# Nanobody substitutions at the surface of a DUF2203 family protein

The starting design is a 112-residue nanobody modelled against a DUF2203 family protein from an Acidobacteriota bacterium.

Target sequence: MSNNWFTPHTARLAAQRLEPLASRVSREFRRLQVVAPMPVTEGPVEPAYFAAVCRFHRVARRLSHEGVLFRDLAKGWFEFPARRAGRTVLLAWRLGEPVPAGWSERGQRDGPLRLDESGPWDDPADAS

Starting design: EVQLVESGGGLVQAGGSLRLSCVASGITFNLFFMAWYRQPPGNERDWVATILDTITFYADSVKGRFTVSRDNAKNTLYLQMNSLEPEDTATYYCWDYLNEIWGQGTLVTVSS

The two are predicted to dock like this:
Amino acid sequence: MSNNWFTPHTARLAAQRLEPLASRVSREFRRLQVVAPMPVTEGPVEPAYFAAVCRFHRVARRLSHEGVLFRDLAKGWFEFPARRAGRTVLLAWRLGEPVPAGWSERGQRDGPLRLDESGPWDDPADAS
Amino acid sequence: EVQLVESGGGLVQAGGSLRLSCVASGITFNLFFMAWYRQPPGNERDWVATILDTITFYADSVKGRFTVSRDNAKNTLYLQMNSLEPEDTATYYCWDYLNEIWGQGTLVTVSS
């Protein structure tokens, strides 16, 4: 598990490296939604549903261990935590779009993305 | 560093209600795939409830009485416990499936 944050530059590099995994996470999540459109409230979990949850979990934990946060997996929307002027913000990663697609305050994830990428962006190496 | 901190436990009479909170801290946390477990005195940890995005699952012993929910803006996972029974006495823990971390636990004691 990583406690580090990203800069716009390191997020761009990570997104390039992780795109196949992120695409798979999004695809497995969409497949999970098809198999289990409703909550399972009683009885044994169907084998197809259990298998889908296990497949999703396996790929999702791999991506999460790279420091990537999940915003809307069906849309292929992810986030990289970053620090801007000492404040935690979220860099938007939308599959198929340039990275970052923008940024938001952590508490305002549902609002519009901020497009101004001017700094200062804190470097994890300087946090020690 | 990512940490989970449970709170809201305490002593309650049978038939009462409590709401537990699990607050996540750290940079890389977002509560997407979480669970509540409990450990009765002298026993193993038992699964209680899971939330995966918007999908929720419950152990048979708590179904209809407990509700798991989350507030992403506050980085908090909740467990609403109603109609409590002495058998619900345990230390309650939250678990993050993606980061693979446990909280420290919060003790719930239900007296008859």

Numbering is sequential along each chain, not by an antibody scheme. Every statement about binding comes from a prediction of the interface, and the structures too are computed rather than measured.

The binder's Phe32 and Phe33 (CDR1) and Leu52 (CDR2) cover a hydrophobic patch formed by target Phe29, Leu32, Phe56, Phe70 and Leu73. CDR3 follows the target helix from His57 to His65, where binder Glu100 forms a salt bridge with Arg61. Binder Ile27 rests against target Trp5, Pro81 and Arg83. Each candidate modifies the incumbent, the best design so far.

## 1. Positions 27 and 28

Changing isoleucine 27 to leucine and threonine 28 to alanine in CDR1 is predicted to leave the binder better able to bind the target. Leu27 trades target Arg83 for Asn3 and Asn4, keeping Trp5, Pro81 and its backbone hydrogen bond to Arg106. Position 28 stays peripheral, and binder Phe29 loses its bond to Arg106. Leucine's different branching may fit better, though neither substitution is isolated. Both carry forward.

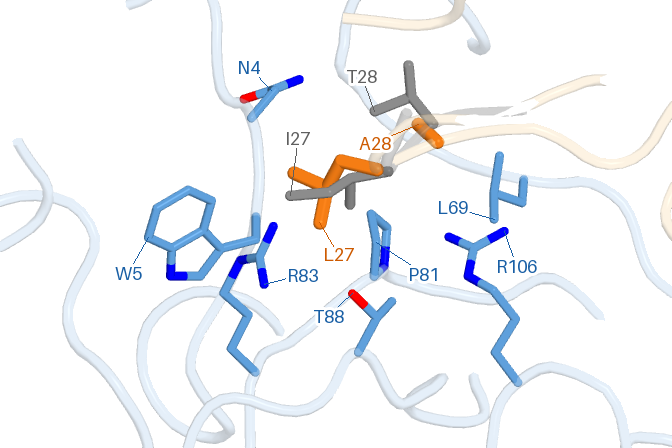
Isoleucine 27 to leucine and threonine 28 to alanine near target Trp5, Pro81 and Arg106, with old side chains gray, new ones orange and target residues blue. Here and below, any dashes link polar atoms that lie close in one sampled model; some don't hold up in repeat predictions, and the text doesn't count them.

## 2. Positions 27, 97 and 98

Under leucine 27 to phenylalanine, tyrosine 97 to glutamate and leucine 98 to valine, predicted binding is far worse. Phe27 exchanges target Asn3 and Asn4 for Thr88. In CDR3, Glu97 keeps only a backbone bond to target His57, while the shorter Val98 gives up close contact with Ala60, Ser64 and Phe70 and the bond to His65. Poorer coverage of this helix is a plausible cause.

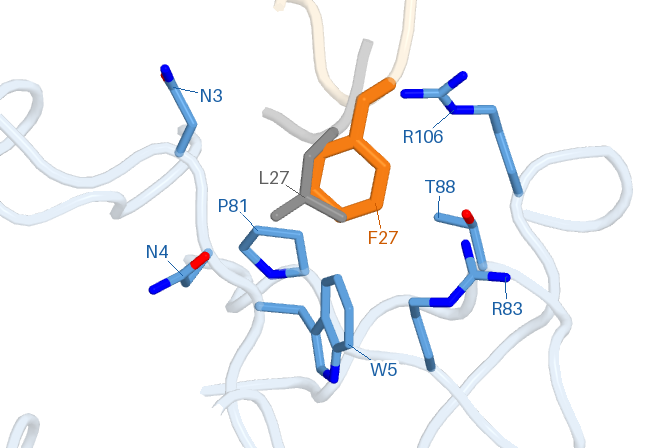
Leucine 27 to phenylalanine near target Trp5, Pro81 and Thr88.

## 3. Positions 27, 33 and 98

Together, leucine 27 to isoleucine, phenylalanine 33 to leucine and leucine 98 to tyrosine make the binder far inferior to the incumbent in predicted binding. No reliable pose emerges, so new contacts cannot explain the result. The starting design accommodates Ile27, which directs suspicion toward removing the ring beside target Phe56 and His57, or bringing a hydroxyl near target Phe70.

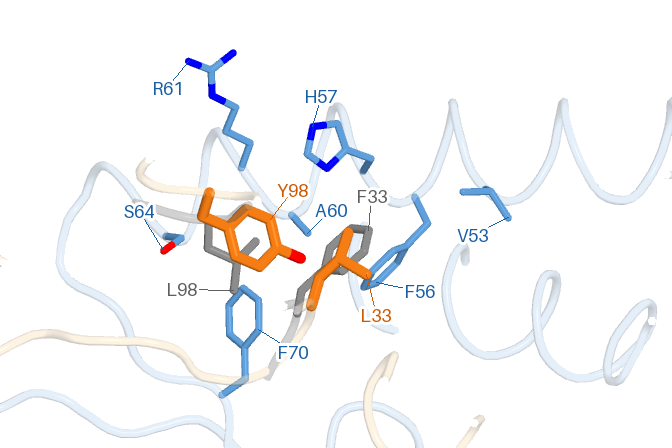
Leucine 98 to tyrosine and phenylalanine 33 to leucine near target Phe56, His57 and Phe70.

## 4. Positions 27 and 32

The candidate with leucine 27 to isoleucine and phenylalanine 32 to arginine is predicted to be a far worse binder than the incumbent. Its placement is also uncertain. Arg32 is the likelier cause, since it puts a charge where the ring meets hydrophobic target Phe29, Phe56, Phe70 and Leu73.

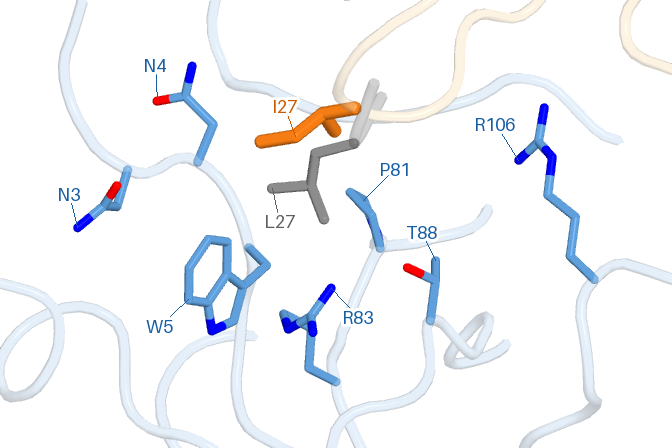
Leucine 27 to isoleucine near target Trp5, Pro81 and Arg106.

## 5. Positions 55 and 56

When isoleucine 55 to asparagine and threonine 56 to valine enter CDR2, predicted binding holds about steady. The old residues only graze target Tyr49 and Val40, respectively, and the new ones make no lasting contact, so little appears to be lost. The incumbent stays.

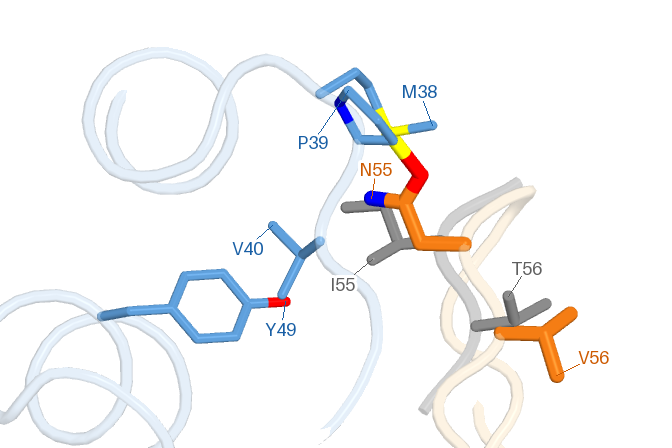
Isoleucine 55 to asparagine and threonine 56 to valine near target Val40 and Tyr49.

## 6. Positions 32, 53 and 55

Changing phenylalanine 32 to isoleucine, aspartate 53 to serine and isoleucine 55 to threonine is expected to leave the binder less able to bind. Ile32 loses target Phe56 and Phe70 and only brushes Phe29 and Leu73. Ser53 preserves contact with target Phe29, and Thr55 remains marginal. Withdrawal from the hydrophobic patch may account for the decline.

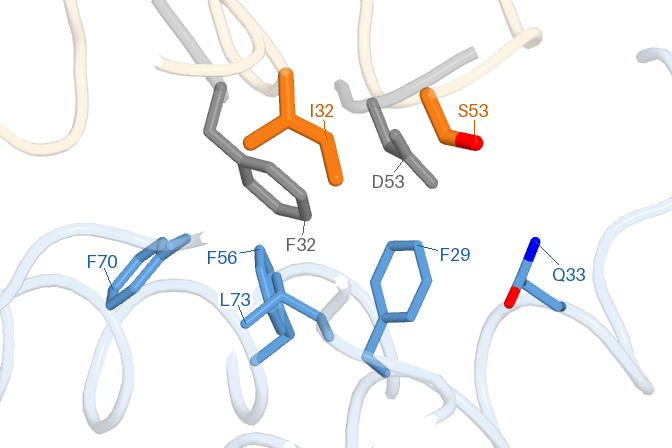
Phenylalanine 32 to isoleucine and aspartate 53 to serine near target Phe29, Phe56 and Phe70.

## 7. Positions 29, 54 and 97

Under phenylalanine 29 to threonine, threonine 54 to valine and tyrosine 97 to phenylalanine, predicted binding is essentially unaffected. Thr29 gains a backbone bond to target Arg106, and Val54 loses a faint contact with target Pro39. Phe97 meets target His57 just as tyrosine does, suggesting that the hydroxyl is dispensable. None of these carries forward.

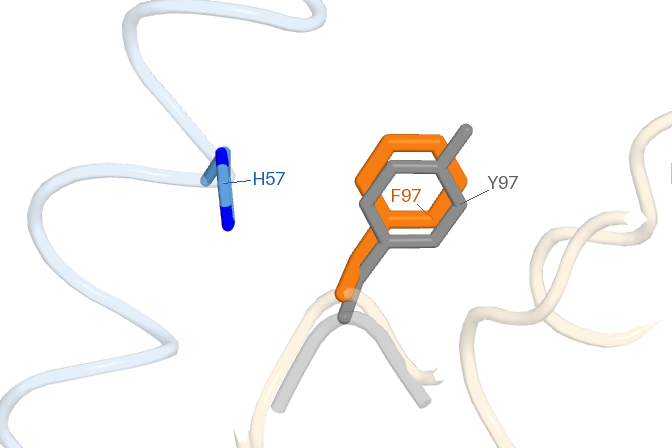
Tyrosine 97 to phenylalanine beside target His57.

## 8. Positions 26, 27 and 32

Combining glycine 26 to arginine, leucine 27 to phenylalanine and phenylalanine 32 to leucine makes the binder inferior to the incumbent in modelled binding. Arg26 merely skims target Asn4, and Phe27 leaves Asn3, Asn4 and Trp5 while gaining Thr88. Leu32 retains target Phe56, Phe70 and Leu73 but loses Phe29. Binder Asn30 gains contact with target Phe70, evidently without compensating.

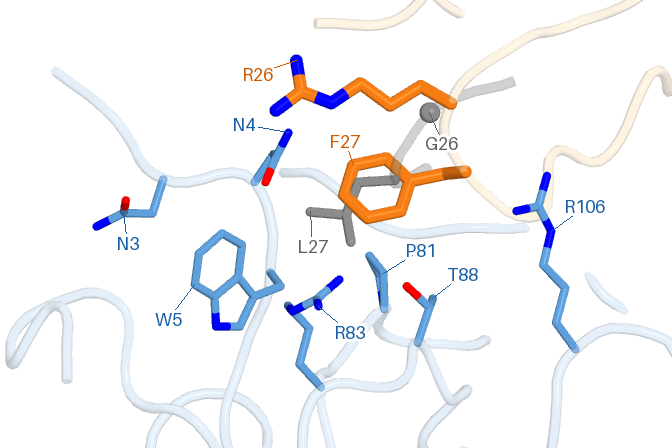
Leucine 27 to phenylalanine and glycine 26 to arginine near target Asn4, Trp5 and Thr88.

## 9. Positions 32 and 55

The candidate with phenylalanine 32 to proline and isoleucine 55 to leucine is predicted to be a worse binder than the incumbent. Pro32 keeps only target Phe70, although Leu55 now reaches target Phe29, Leu32, Gln33 and Ala36. Binder Asp53 approaches the like-charged target Asp72, and binder Glu100 loses its hydrogen bond to target His65. Proline may also constrain CDR1 unfavorably.

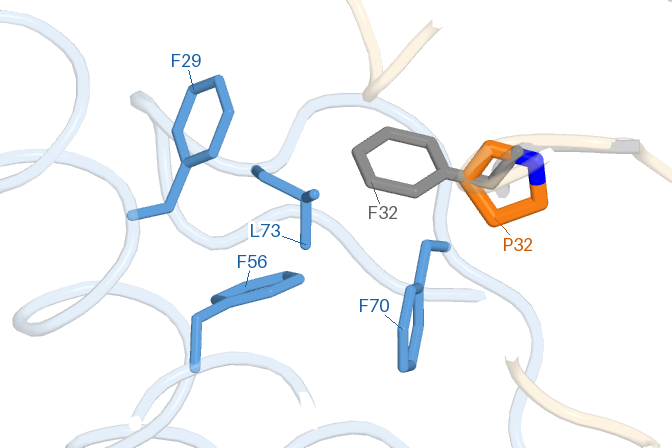
Phenylalanine 32 to proline near target Phe29, Phe56, Phe70 and Leu73.

## 10. Positions 32, 53 and 99

When phenylalanine 32 to leucine, aspartate 53 to methionine and asparagine 99 to leucine are introduced, predicted binding declines sharply. Met53 spreads across target Phe29, Leu32, Val53 and Phe56, but the pose shifts, and binder Leu32 and Leu99 make only glancing contact. Binder Asn30, Leu52 and Phe57 lose their links to target Phe70, Phe56 and Tyr49, respectively. Methionine may win its contacts by displacing its neighbors.

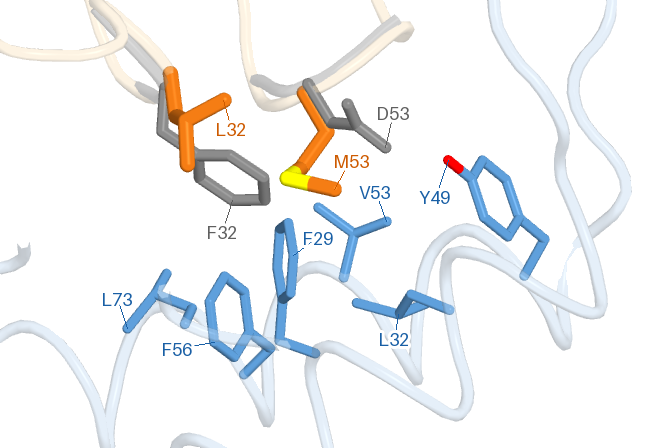
Phenylalanine 32 to leucine and aspartate 53 to methionine near target Phe29, Val53 and Phe56, with the old binder superimposed on the new pose.

## 11. Positions 32 and 52

Changing phenylalanine 32 to tyrosine and leucine 52 to methionine is predicted to leave the binder far less able to bind. Tyr32 keeps target Phe70 and Leu73 but loses Phe29 and Phe56, and Met52 also loses target Phe29. The backbone bond from binder Leu98 to target His65 disappears. The added hydroxyl may fit this nonpolar patch poorly, though methionine could share responsibility.

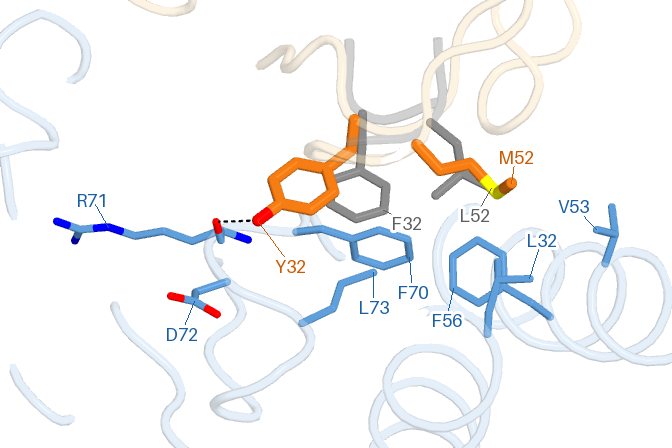
Phenylalanine 32 to tyrosine and leucine 52 to methionine near target Phe56, Phe70 and Leu73.

## 12. Positions 32, 33 and 97

Under phenylalanine 32 to leucine, phenylalanine 33 to arginine and tyrosine 97 to phenylalanine, predicted binding is far worse. The binder cannot be placed reliably. Since Phe97 is tolerated in candidate 7, the likelier problem is losing both CDR1 rings while bringing a charge beside target Phe56.

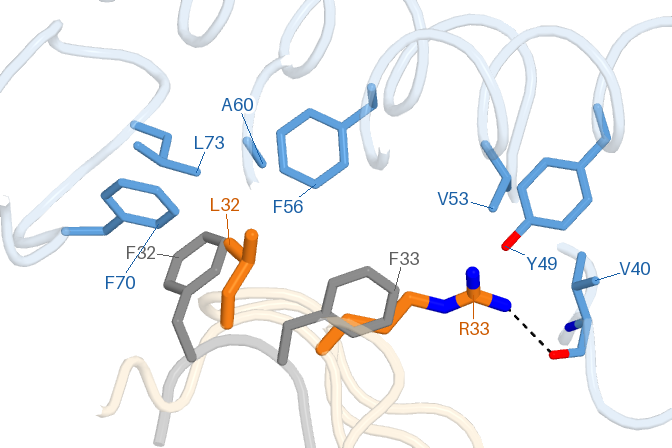
Phenylalanine 32 to leucine and phenylalanine 33 to arginine near target Val53, Phe56 and Phe70.

## 13. Positions 27, 55 and 98

Together, leucine 27 to phenylalanine, isoleucine 55 to methionine and leucine 98 to glycine make the binder far inferior to the incumbent in predicted binding. There is no dependable pose to inspect. Glycine removes the side chain that meets target Ala60, Ser64 and Phe70 and may loosen CDR3, but its effect is not isolated.

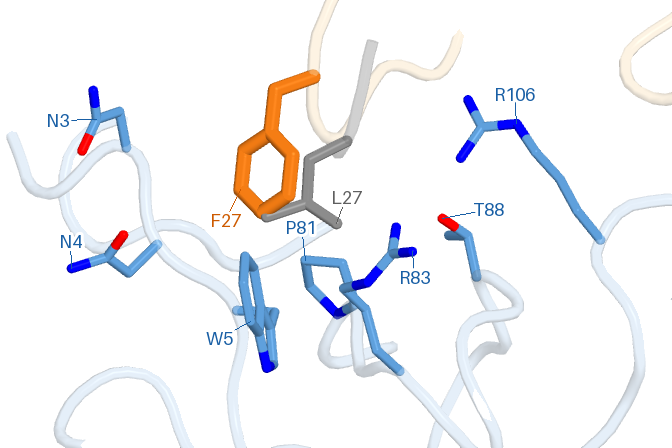
Leucine 27 to phenylalanine near target Trp5, Pro81 and Thr88.

## 14. Positions 52, 57 and 98

The candidate with leucine 52 to isoleucine, phenylalanine 57 to asparagine and leucine 98 to phenylalanine is predicted to be a better binder than the incumbent. Phe98 keeps leucine's contacts and adds target Phe56, His57 and Arg61. Asn57 replaces ring contact with a hydrogen bond to target Tyr49, and Ile52 trades target Phe29 for Val53. Binder Asn30 gains bonds to target Ser64 and the Val68 backbone, while binder Glu100 loses its bond to His65. Fuller nonpolar coverage and new hydrogen bonds may both contribute. All three substitutions carry forward.

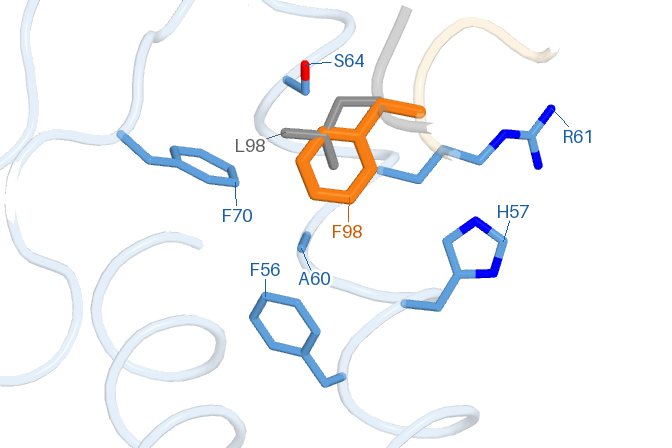
Leucine 98 to phenylalanine near target Phe56, His57, Ala60, Arg61, Ser64 and Phe70.

## 15. Positions 27 and 29

When leucine 27 to glutamate and phenylalanine 29 to tyrosine enter the new incumbent, predicted binding declines. Glu27 hydrogen-bonds to target Thr88 but leaves Asn4, Trp5 and Pro81, while Tyr29 stays peripheral. Binder Asn30 loses its bonds to target Ser64 and Val68, suggesting that the change unsettles CDR1.

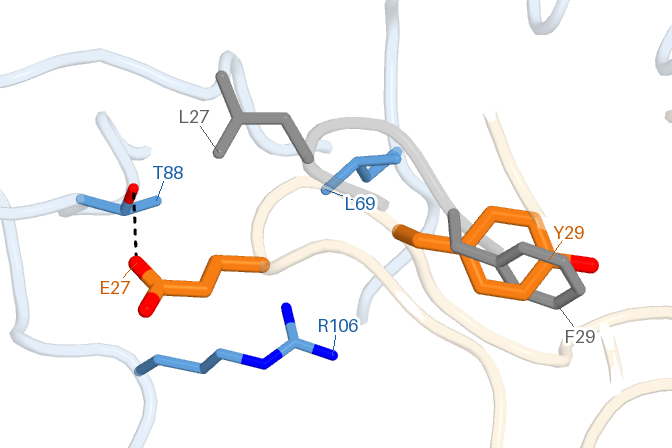
Leucine 27 to glutamate and phenylalanine 29 to tyrosine near target Leu69, Thr88 and Arg106, with the old binder superimposed on the new pose.

## 16. Positions 26, 29 and 32

Changing glycine 26 to alanine, phenylalanine 29 to tyrosine and phenylalanine 32 to valine is predicted to leave the binder better able to bind. The contacts do not readily explain this. Ala26 makes no persistent contact, Tyr29 only brushes target Leu69, and Val32 retains just Phe70. Binder Ala28 and Ile52 gain target Pro81 and Phe29, respectively, but Leu27 loses its side-chain contacts and Asp53 nears target Asp72. Perhaps Phe98, now also against target Phe70, makes a ring at 32 less necessary. All three substitutions carry forward.

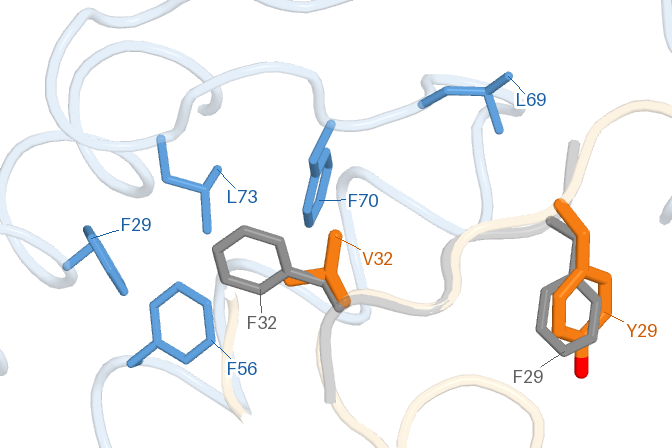
Phenylalanine 32 to valine and phenylalanine 29 to tyrosine near target Phe56, Leu69 and Phe70.

## 17. Positions 99 and 100

Under asparagine 99 to lysine and glutamate 100 to tyrosine, predicted binding is about the same. Lys99 loses a faint contact with target His65. Tyr100 gives up the salt bridge to target Arg61 but lies against Arg61 and His57, which may compensate. The incumbent stays.

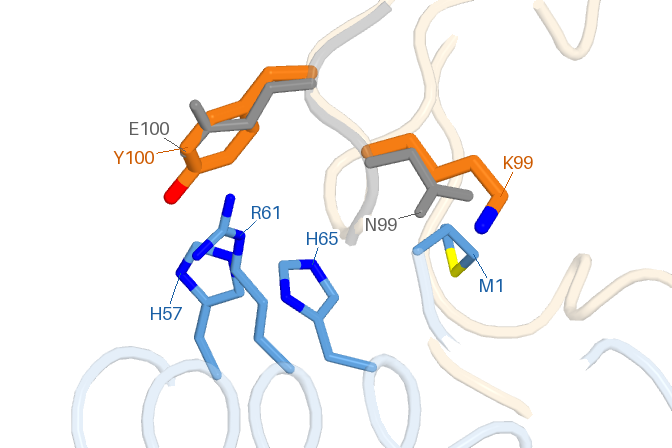
Glutamate 100 to tyrosine and asparagine 99 to lysine near target His57, Arg61 and His65.

## The final design

Candidate 16 is the best overall, combining the substitutions of candidates 1, 14 and 16. Its interface is confidently modelled, and its predicted binding is far better than that of the starting design.

Final sequence: EVQLVESGGGLVQAGGSLRLSCVASALAYNLVFMAWYRQPPGNERDWVATIIDTITNYADSVKGRFTVSRDNAKNTLYLQMNSLEPEDTATYYCWDYFNEIWGQGTLVTVSS

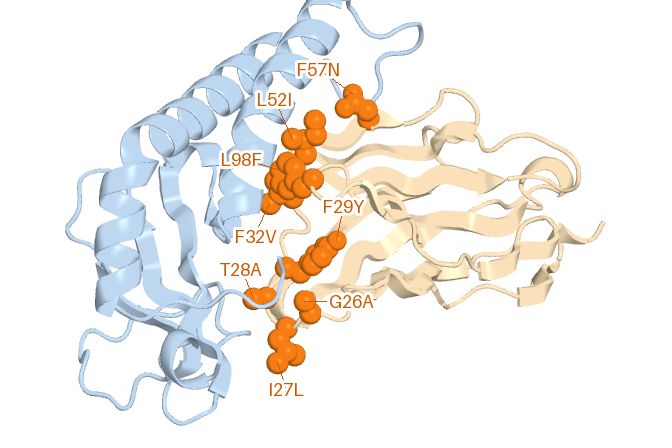
The final complex, with the target pale blue, the binder pale orange and side chains that differ from the start as orange spheres.

## What the predictions favor

The predictions favor nonpolar coverage of target Phe29, Leu32, Val53, Phe56 and Phe70, supplied by binder Phe33, Ile52, Ile55, Val32 and Phe98. Position 98 appears to need a substantial, wholly nonpolar side chain, and position 97 a ring against target His57. Polar contacts surround this core: binder Asn30 bonds to target Ser64 and the Val68 and Phe70 backbones, and Asn57 to target Tyr49. Leucine is favored at 27, although only its backbone bond to target Arg106 persists. Glutamate and tyrosine both serve at 100 beside target Arg61.

The predictions disfavor candidates with arginine at 32 or 33, tyrosine or proline at 32, phenylalanine or glutamate at 27, or glycine, valine or tyrosine at 98. Replacing Phe32 is favorable only with valine, in a design already carrying Phe98. Because every candidate combines substitutions, these preferences remain inferences about individual positions.